# Reshaping a minibinder against MoaB

The target, molybdenum cofactor biosynthesis protein MoaB from a Candidatus Bathyarchaeota archaeon: MSHKCHEEEAKASIGVVRFSIYVVSTSRYEAIRKGENVEDVSGELATQIIKSAGFEVVSKEIIPDSREAIIQALKKASTAGADIILFIGGTGITWDDVTVETLELMFDKRIEGFGELFRFLSYQEIGPAAMISRATAGTYKHSAVFAIPGSPSAVELALKKLITPEAKHIVYLSRRSAPHTP

The starting design, a 67-residue minibinder: YYPPAIAATFLRAAQRRLRRLRDQISDADERELRAAFRALERDIRRGRVPRRVYRRAVRLYDRILGD

The two are predicted to dock like this:
């Protein structure tokens, strides 16, 4: 048996991939604090796509656009054993868009191809506007981490075209991305 | 075709947001968005959602109600 054949068998042993979702939106966060009902279109869509792919959403939360909130969310999901941690929103290029920068400082390894492919596919949908459409991915301890734009179109593209098709492979590798893995 | 269950999840959430925010958008925008939502709803009920119908609803949502 080749090394590649052994790896394919190991990836096949990955069961139901567990996702944690964080919607990064100060306006929605503040509305919730005021007791208002808030529609989370992109988070609901993400959940349905993940479940339709045969995977599980173990948590979903709305958090503000703050470095501290994003770091605490990352640590919470990792400690809870999430396989994939998905951040939706806060990826633009304005001063208060901090998701990409915050997460990239935390990565053990960057997955540069994700952002490249996301923008390539986005270009096919929205043309040159894809230049400012930031998305990133990397590993954090034994989890894979993704940050994507907050629109329903971006959620669909990232999850259907990139993340769910490769989820088991990504999880297999991310479990091996930090030293002292048990 | 686009999966009806995913399209229905989008539509349900988008219609709730429209109801909450309709006083913040023009009458013309509201009419355009409601027309796209009705077209999408009909196709969801028929169990066969053309991709163009779904994409139009999402693009209008992003333009009019997106954050």
């Amino acid at each position: 048996m080749s090394h590649k054949c052994h790896e394919e068998e190991a990836k096949a042993s990955i069961g139901v991939v567990r996702f944690s979702i964080y919607v990064v939106s100060t306006s929605r966060y503040e509305a919730i604090r005021k007791g208002e009902n808030v529609e989370d279109v992109s988070g609901e869509l993400a959940t349905q796509i993940i479940k339709s792919a045969g995977f599980e959403v173990v948590s979903k939360e709305i958090i503000p656009d703050s470095r501290e909130a994003i770091i605490q969310a990352l640590k919470k999901a990792s400690t809870a054993g999430a396989d994939i941690i998905l951040f939706i929103g806060g990826t633009g290029i304005t001063w208060d868009d901090v998701t990409v920068e915050t997460l990239e400082l935390m990565f053990d390894k960057r997955i540069e191809g994700f952002g490249e492919l996301f923008r390539f596919l986005s270009y096919q949908e929205i043309g040159p506007a894809a230049m400012i459409s930031r998305a990133t991915a990397g590993t954090y301890k034994h989890s894979a981490v993704f940050a994507i734009p907050g629109s329903p179109s971006a959620v669909e593209l990232a999850l259907k075209k990139l993340i769910t098709p490769e989820a088991k492979h990504i999880v297999y590798l991310s479990r091996r991305s930090a030293p002292h893995t048990p | 075709y686009y999966p009806p269950a995913i399209a229905a999840t989008f539509l349900r959430a988008a219609q709730r947001r429209l109801r909450r925010l309709r006083d913040q958008i023009s009458d013309a925008d509201e009419r355009e968005l409601r027309a796209a939502f009705r077209a999408l709803e009909r196709d969801i009920r028929r169990g066969r959602v053309p991709r163009r119908v779904y994409r139009r609803a999402v693009r209008l949502y992003d333009r009019i109600l997106g954050d």

The site is mostly helical. On the target, Val41, Ile49 and Pro152 offer nonpolar surface among polar and charged residues, including Arg28, Glu39, Glu44, Gln48, Glu125, Ser153, Glu156 and Lys160. The binder meets it with its first and third helices and both ends of its chain. All structures and binding effects here are computed estimates that experiments would have to confirm.

## Trial 1: p.Arg12Asp and p.Asp67Glu

This pair is predicted to keep the affinity of the starting design, which remains the running best. In helix 1, Asp12 gives up the arginine's salt bridge to target Glu44. At the C-terminus, Glu67 preserves the bridge to target Arg28 and adds packing against it. Either both edits matter little or they cancel.

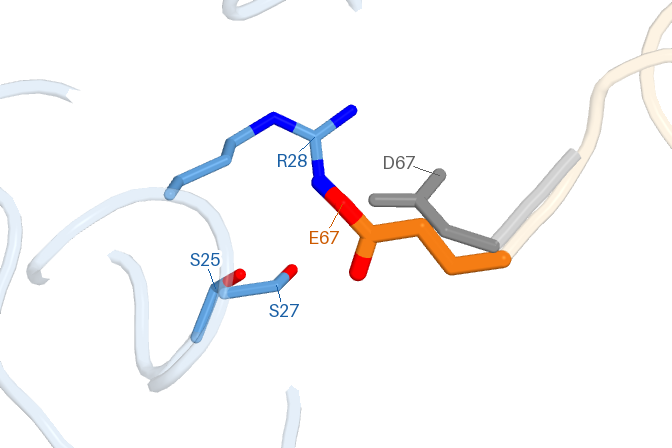
The p.Asp67Glu edit near target Ser25, Ser27 and Arg28, with the old side chain gray, the new one orange and target residues blue. Only one of the repeated predictions is pictured each time, with dashes for its possible hydrogen bonds; a bond that most other predictions lack is treated as absent in the text.

## Trial 2: p.Ala14Thr

The p.Ala14Thr variant's affinity is estimated to be close to that of the running best, and the edit is not kept. Threonine rests against target Val41, which alanine only grazes, but Ile6 loses target Gln48 and Arg59 loses its bridge to target Glu125.

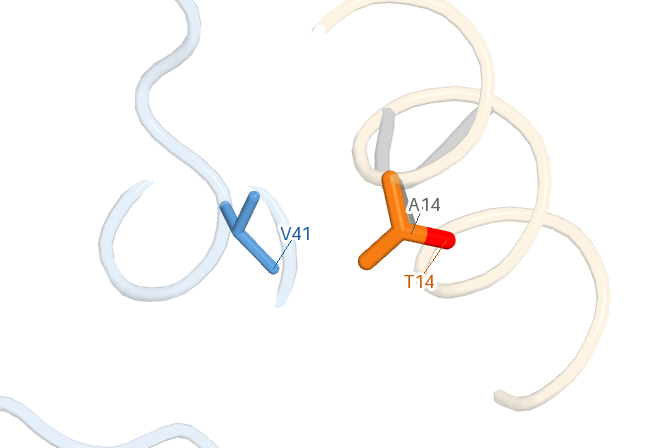
The p.Ala14Thr edit beside target Val41.

## Trial 3: p.Asp62Glu

With p.Asp62Glu, engagement with the target likely intensifies greatly, making this the running best. Asp62, in helix 3, hardly reaches the target. One methylene longer, glutamate lies against target Ser151 and Pro152 and hydrogen-bonds to both the side chain and backbone of Ser153. That serine sits at the start of a helix, where free backbone amides generally welcome a carboxylate, which probably explains the gain.

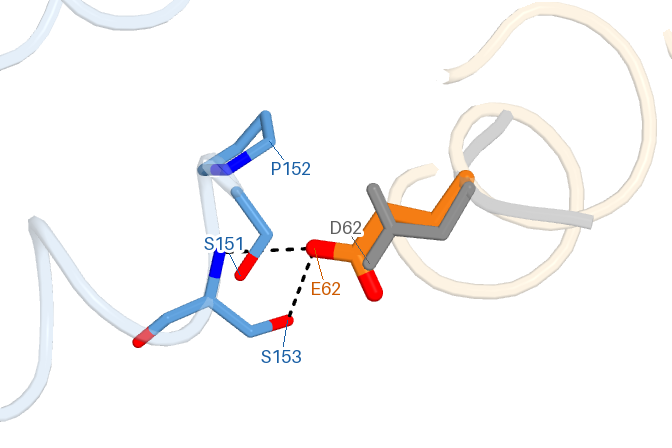
The p.Asp62Glu edit with target Ser151, Pro152 and Ser153.

## Trial 4: p.Glu62Ala

The p.Glu62Ala variant is expected to lose a great deal of affinity, so Glu62 stays. A methyl group cannot hydrogen-bond to target Ser153, and the binder no longer has a reliable modelled position. I read the glutamate as an anchor.

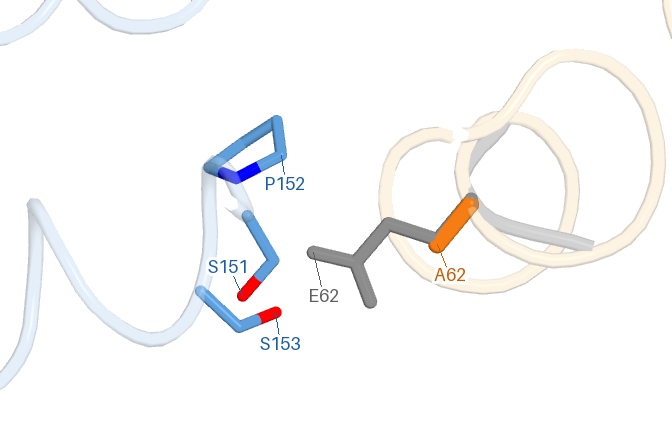
The p.Glu62Ala edit with target Ser151, Pro152 and Ser153.

## Trial 5: p.Tyr61Leu

For p.Tyr61Leu, estimated affinity is far below that of the running best, and tyrosine stays. In helix 3, its ring spans target Val41 and Pro152, whereas leucine reaches only the valine. Phe10 also loses that proline, and Glu62 loses target Ser151, suggesting that the ring helps seat its neighbours.

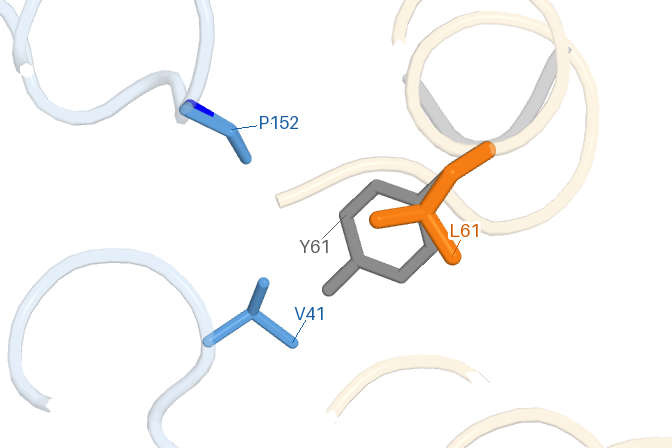
The p.Tyr61Leu edit with target Val41 and Pro152.

## Trial 6: p.Ile6Ser

With p.Ile6Ser, engagement likely fades, and the edit is dropped. From helix 1, isoleucine nestles against target Gln48, Ile49 and Ser52. Serine offers only a hydrogen bond to Gln48, apparently a poor exchange for burying nonpolar surface.

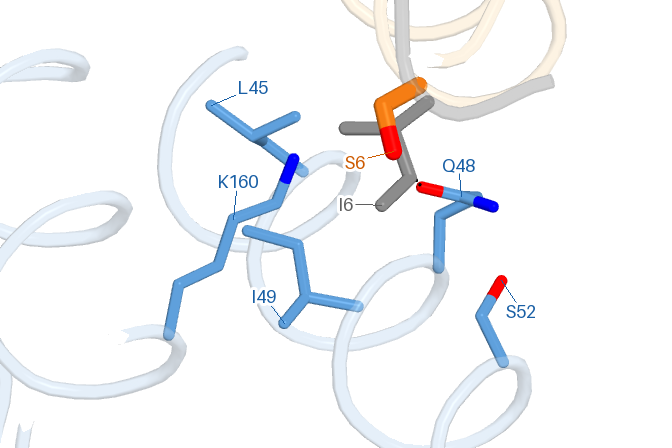
The p.Ile6Ser edit near target Gln48, Ile49 and Ser52.

## Trial 7: p.Arg17Gln

The p.Arg17Gln variant is predicted to keep the affinity of the running best, which stands. Glutamine still leans on target Glu39 and removes a positive charge from beside target Arg28, while Arg16 picks up a bridge to Glu39. Binder Arg51, however, now approaches the similarly charged target Lys161. Relieving the original repulsion brings no evident net benefit.

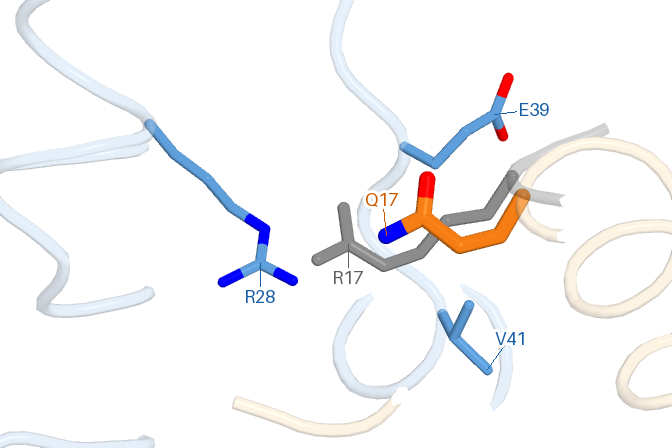
The p.Arg17Gln edit near target Arg28, Glu39 and Val41.

## Trial 8: p.Ile6Gln

The p.Ile6Gln variant's affinity is estimated to be lower than that of the running best, so isoleucine stays. Glutamine retains contact with target Gln48 and Ile49, loses Ser52 and hydrogen-bonds to Lys160. Binder Tyr2 and Tyr54 gain hydrogen bonds too. Taken with the serine result, this suggests that nonpolar character matters more here than added polar contacts.

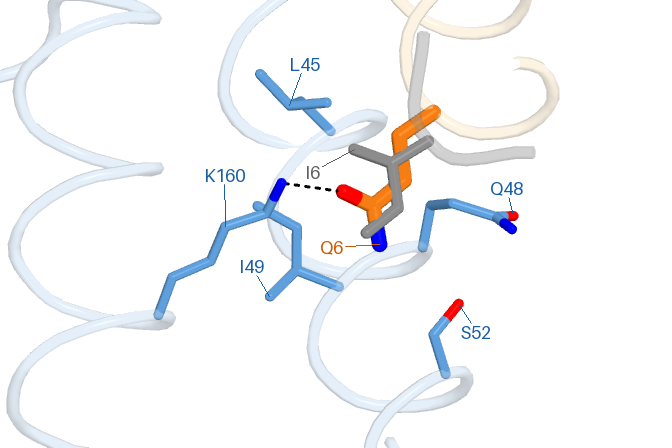
The p.Ile6Gln edit near target Gln48, Ile49, Ser52 and Lys160.

## Trial 9: p.Tyr61Met and p.Glu62Gln

With this pair, engagement likely fades sharply, and neither edit is kept. Methionine still touches target Val41 and Pro152, though Phe10 loses the proline. Gln62 keeps a hydrogen bond to target Ser153 but loses the backbone bond and the contact with Ser151. The missing ring, the missing charge or both could be responsible.

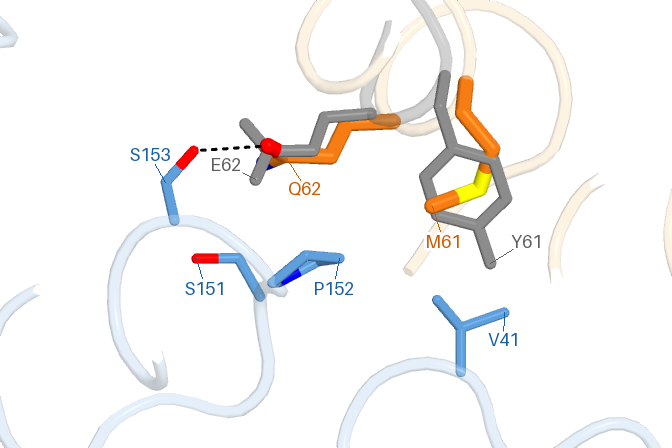
The p.Tyr61Met and p.Glu62Gln edits with target Val41, Ser151, Pro152 and Ser153.

## Trial 10: p.Arg16Tyr and p.Glu62Asn

This variant is expected to lose much of its affinity and is set aside. Its placement is too uncertain for contacts to be read. Tyrosine cannot reproduce Arg16's salt bridge to target Glu44, and asparagine is shorter than Glu62 and neutral. Earlier results make me suspect position 62, but neither edit is isolated.

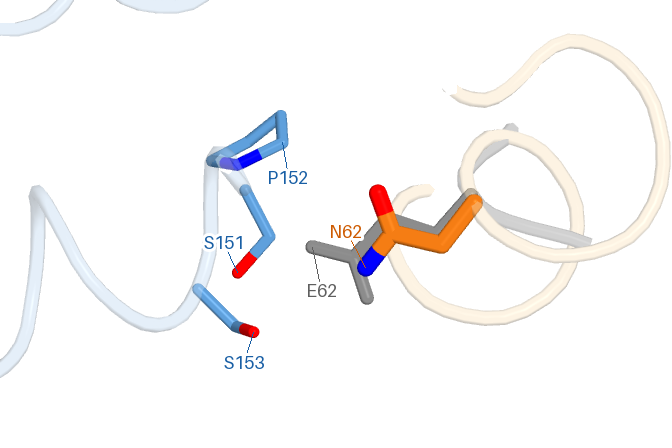
The p.Glu62Asn edit with target Ser151, Pro152 and Ser153.

## Trial 11: p.Tyr2Gln

The p.Tyr2Gln variant's affinity is estimated to be higher than that of the running best, which it replaces. In the N-terminal loop, tyrosine lies against target Glu156 and Lys160 but hydrogen-bonds only to the glutamate. Glutamine bonds to both, as suits an amide that can donate and accept. Binder Tyr54 also settles against Glu156 and hydrogen-bonds to it. This network seems to outweigh the lost contacts of Ile6 with target Gln48 and Glu62 with target Ser151.

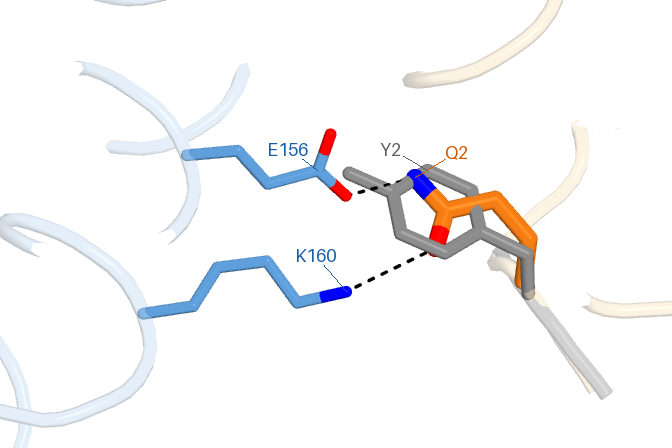
The p.Tyr2Gln edit with target Glu156 and Lys160.

## Trial 12: p.Glu62Asp

With p.Glu62Asp, engagement likely fades sharply, so glutamate stays. Aspartate has the same charge, yet only brushes target Ser151 and gives up Pro152 and the hydrogen bonds to Ser153. This reversal of trial 3 argues that charge is not enough without reach.

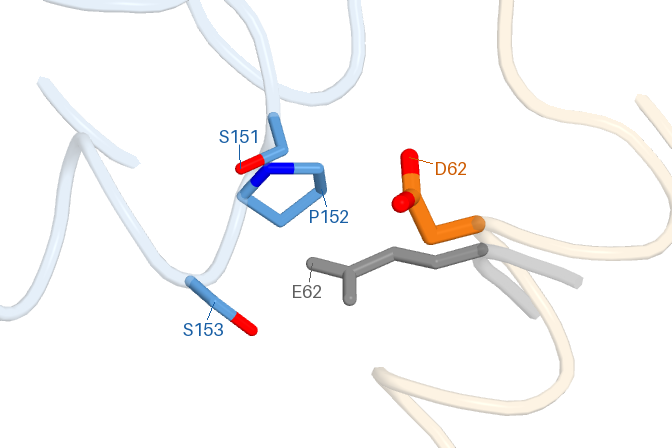
The p.Glu62Asp edit with target Ser151, Pro152 and Ser153.

## Trial 13: p.Val58His

The p.Val58His variant is predicted to lose a great deal of affinity and is not kept. In helix 3, valine now only skims target Pro152 and Ser153, while histidine presses against both. These contacts do not explain the loss, though a bulky polar ring may fit poorly so near Glu62.

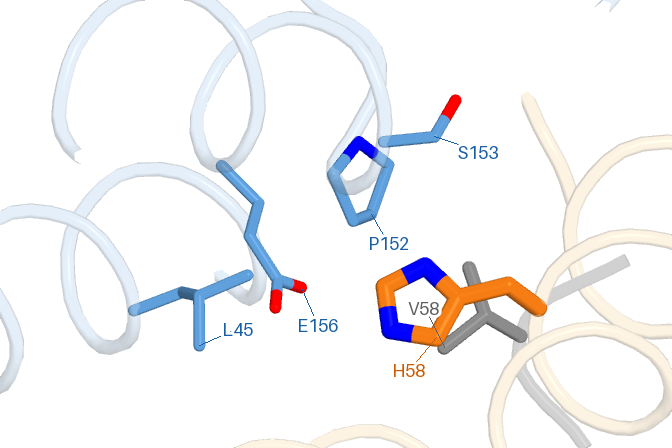
The p.Val58His edit near target Leu45, Pro152, Ser153 and Glu156.

## Trial 14: p.Arg17Lys and p.Tyr54Ile

This pair's estimated affinity is far lower than that of the running best, and both edits are dropped. Lys17 still touches target Glu39 and avoids target Arg28, but lacks the Glu39 salt bridge that arginine makes in the running best. Ile54, in helix 3, loses tyrosine's packing and hydrogen bond with target Glu156. Since position 17 tolerated glutamine earlier, I suspect the tyrosine, without being able to separate the two.

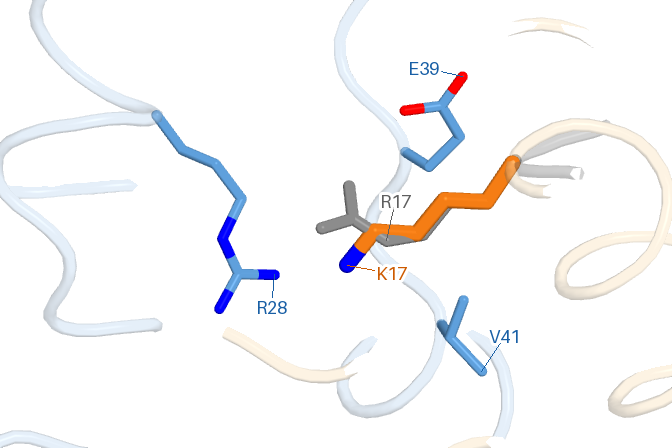
The p.Arg17Lys edit near target Arg28, Glu39 and Val41.

## Trial 15: p.Glu62His

With p.Glu62His, engagement likely fades steeply, and the running best stands. No dependable arrangement of the complex emerges. Histidine can hydrogen-bond, but its rigid ring presumably cannot imitate a carboxylate reaching target Ser153.

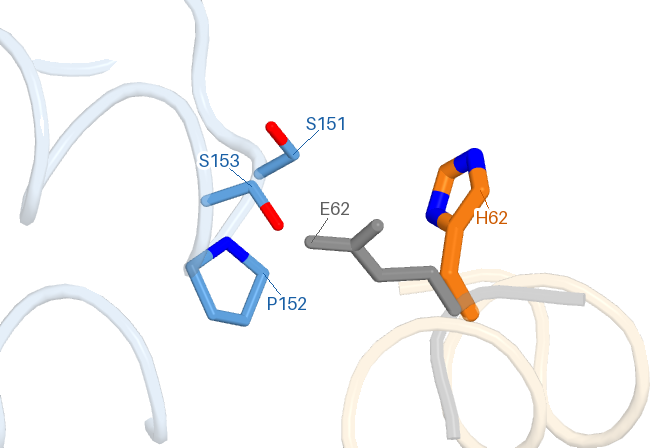
The p.Glu62His edit with target Ser151, Pro152 and Ser153.

## Trial 16: p.Tyr1Phe and p.Pro3Asp

This variant is expected to gain affinity and becomes the running best. Neither residue at position 1 holds a lasting target contact, and Asp3 just grazes target Ser52 where proline grazed Lys160. Farther away, Arg59 regains its bridge to target Glu125 and Glu62 regains target Ser151. The edited residues' own contacts do not explain the gain, and neither can be credited alone.

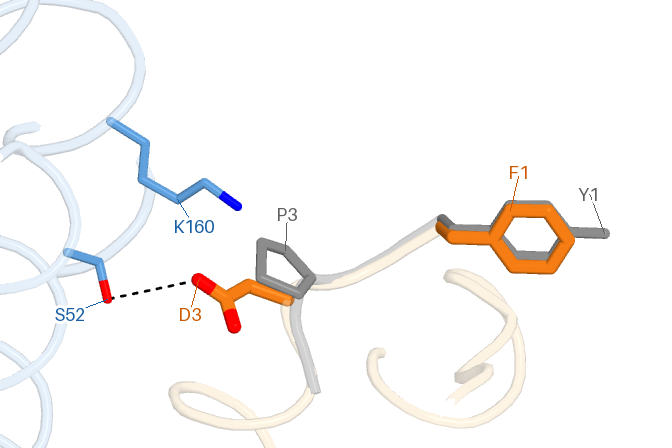
The p.Tyr1Phe and p.Pro3Asp edits near target Ser52 and Lys160.

## Trial 17: p.Ala5Thr and p.Ala14Ile

This pair's affinity is estimated to be lower than that of the running best, so both alanines stay. Thr5 and Ile14 turn glancing contacts into packing against target Gln48 and Val41, respectively, which leaves the loss unexplained. One possibility is that β-branched side chains support helix 1 less well, although Thr14 alone was tolerated.

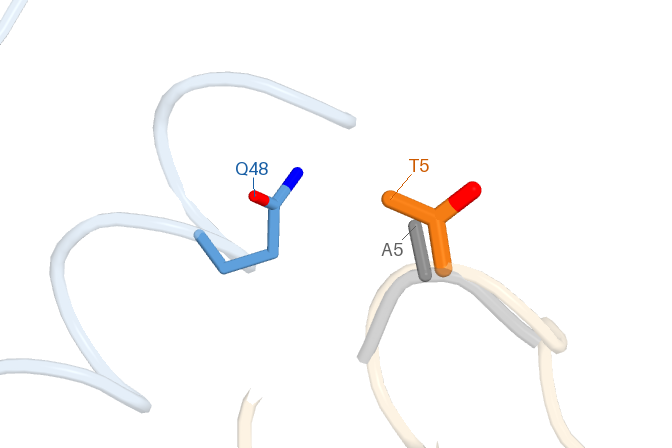
The p.Ala5Thr edit beside target Gln48.

## Trial 18: p.Phe10Tyr and p.Ala13Arg

With this pair, engagement likely fades sharply, and neither edit is kept. The binder cannot be placed with confidence. In the running best, both helix 1 residues cover target Val41, and Phe10 also meets Pro152. An added hydroxyl or a long charged side chain could each disturb that nonpolar patch.

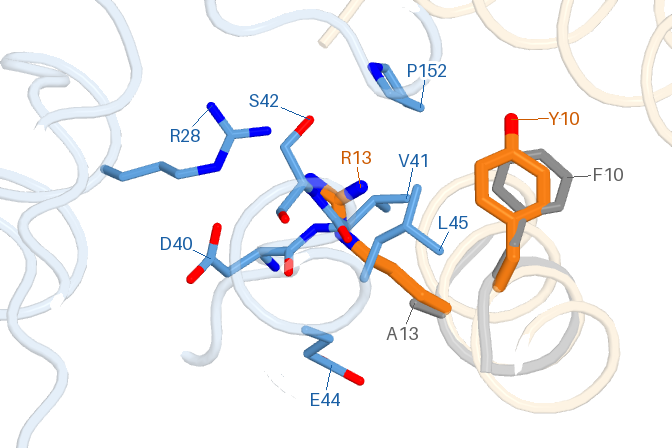
The p.Phe10Tyr and p.Ala13Arg variant laid onto the earlier design's pose, near target Val41, Glu44, Leu45 and Pro152.

## The overall best

The best design comes from trial 16 and carries p.Tyr1Phe, p.Tyr2Gln, p.Pro3Asp and p.Asp62Glu. It is predicted to bind far better than the starting design, with a confidently modelled interface.

Its sequence: FQDPAIAATFLRAAQRRLRRLRDQISDADERELRAAFRALERDIRRGRVPRRVYRRAVRLYERILGD

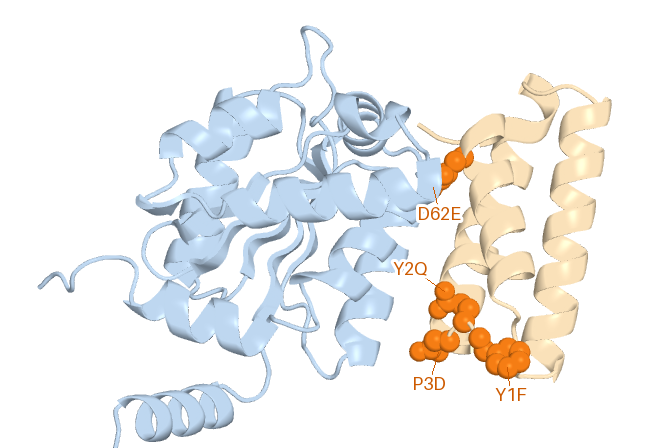
The final complex, with the target pale blue, the binder pale orange and side chains that differ from the start as orange spheres.

## What this target wants

Above all, the predictions favor glutamate at binder position 62, with the reach and charge to engage target Ser153 and its backbone. Beside it, they favor nonpolar cover for target Val41 and Pro152, supplied by the rings of Tyr61 and Phe10, with a small Ala13 against the valine. The evidence for positions 10 and 13 comes from a paired edit.

They also favor nonpolar Ile6 against target Ile49, and Gln2 linking target Glu156 and Lys160, probably supported by Tyr54. Phe1 and Asp3 help as a pair, for unclear reasons. Salt bridges line the rim, joining binder Arg16, Arg20, Arg59 and Asp67 to target Glu44, Glu39, Glu125 and Arg28, respectively, though their individual worth is unresolved.

The predictions argue against shortening or neutralizing Glu62, replacing the ring at 61, making position 6 polar or putting histidine at 58. They also give no reason to enlarge side chains merely to add contact, since extra packing from positions 5, 14 and 58 brings no predicted gain.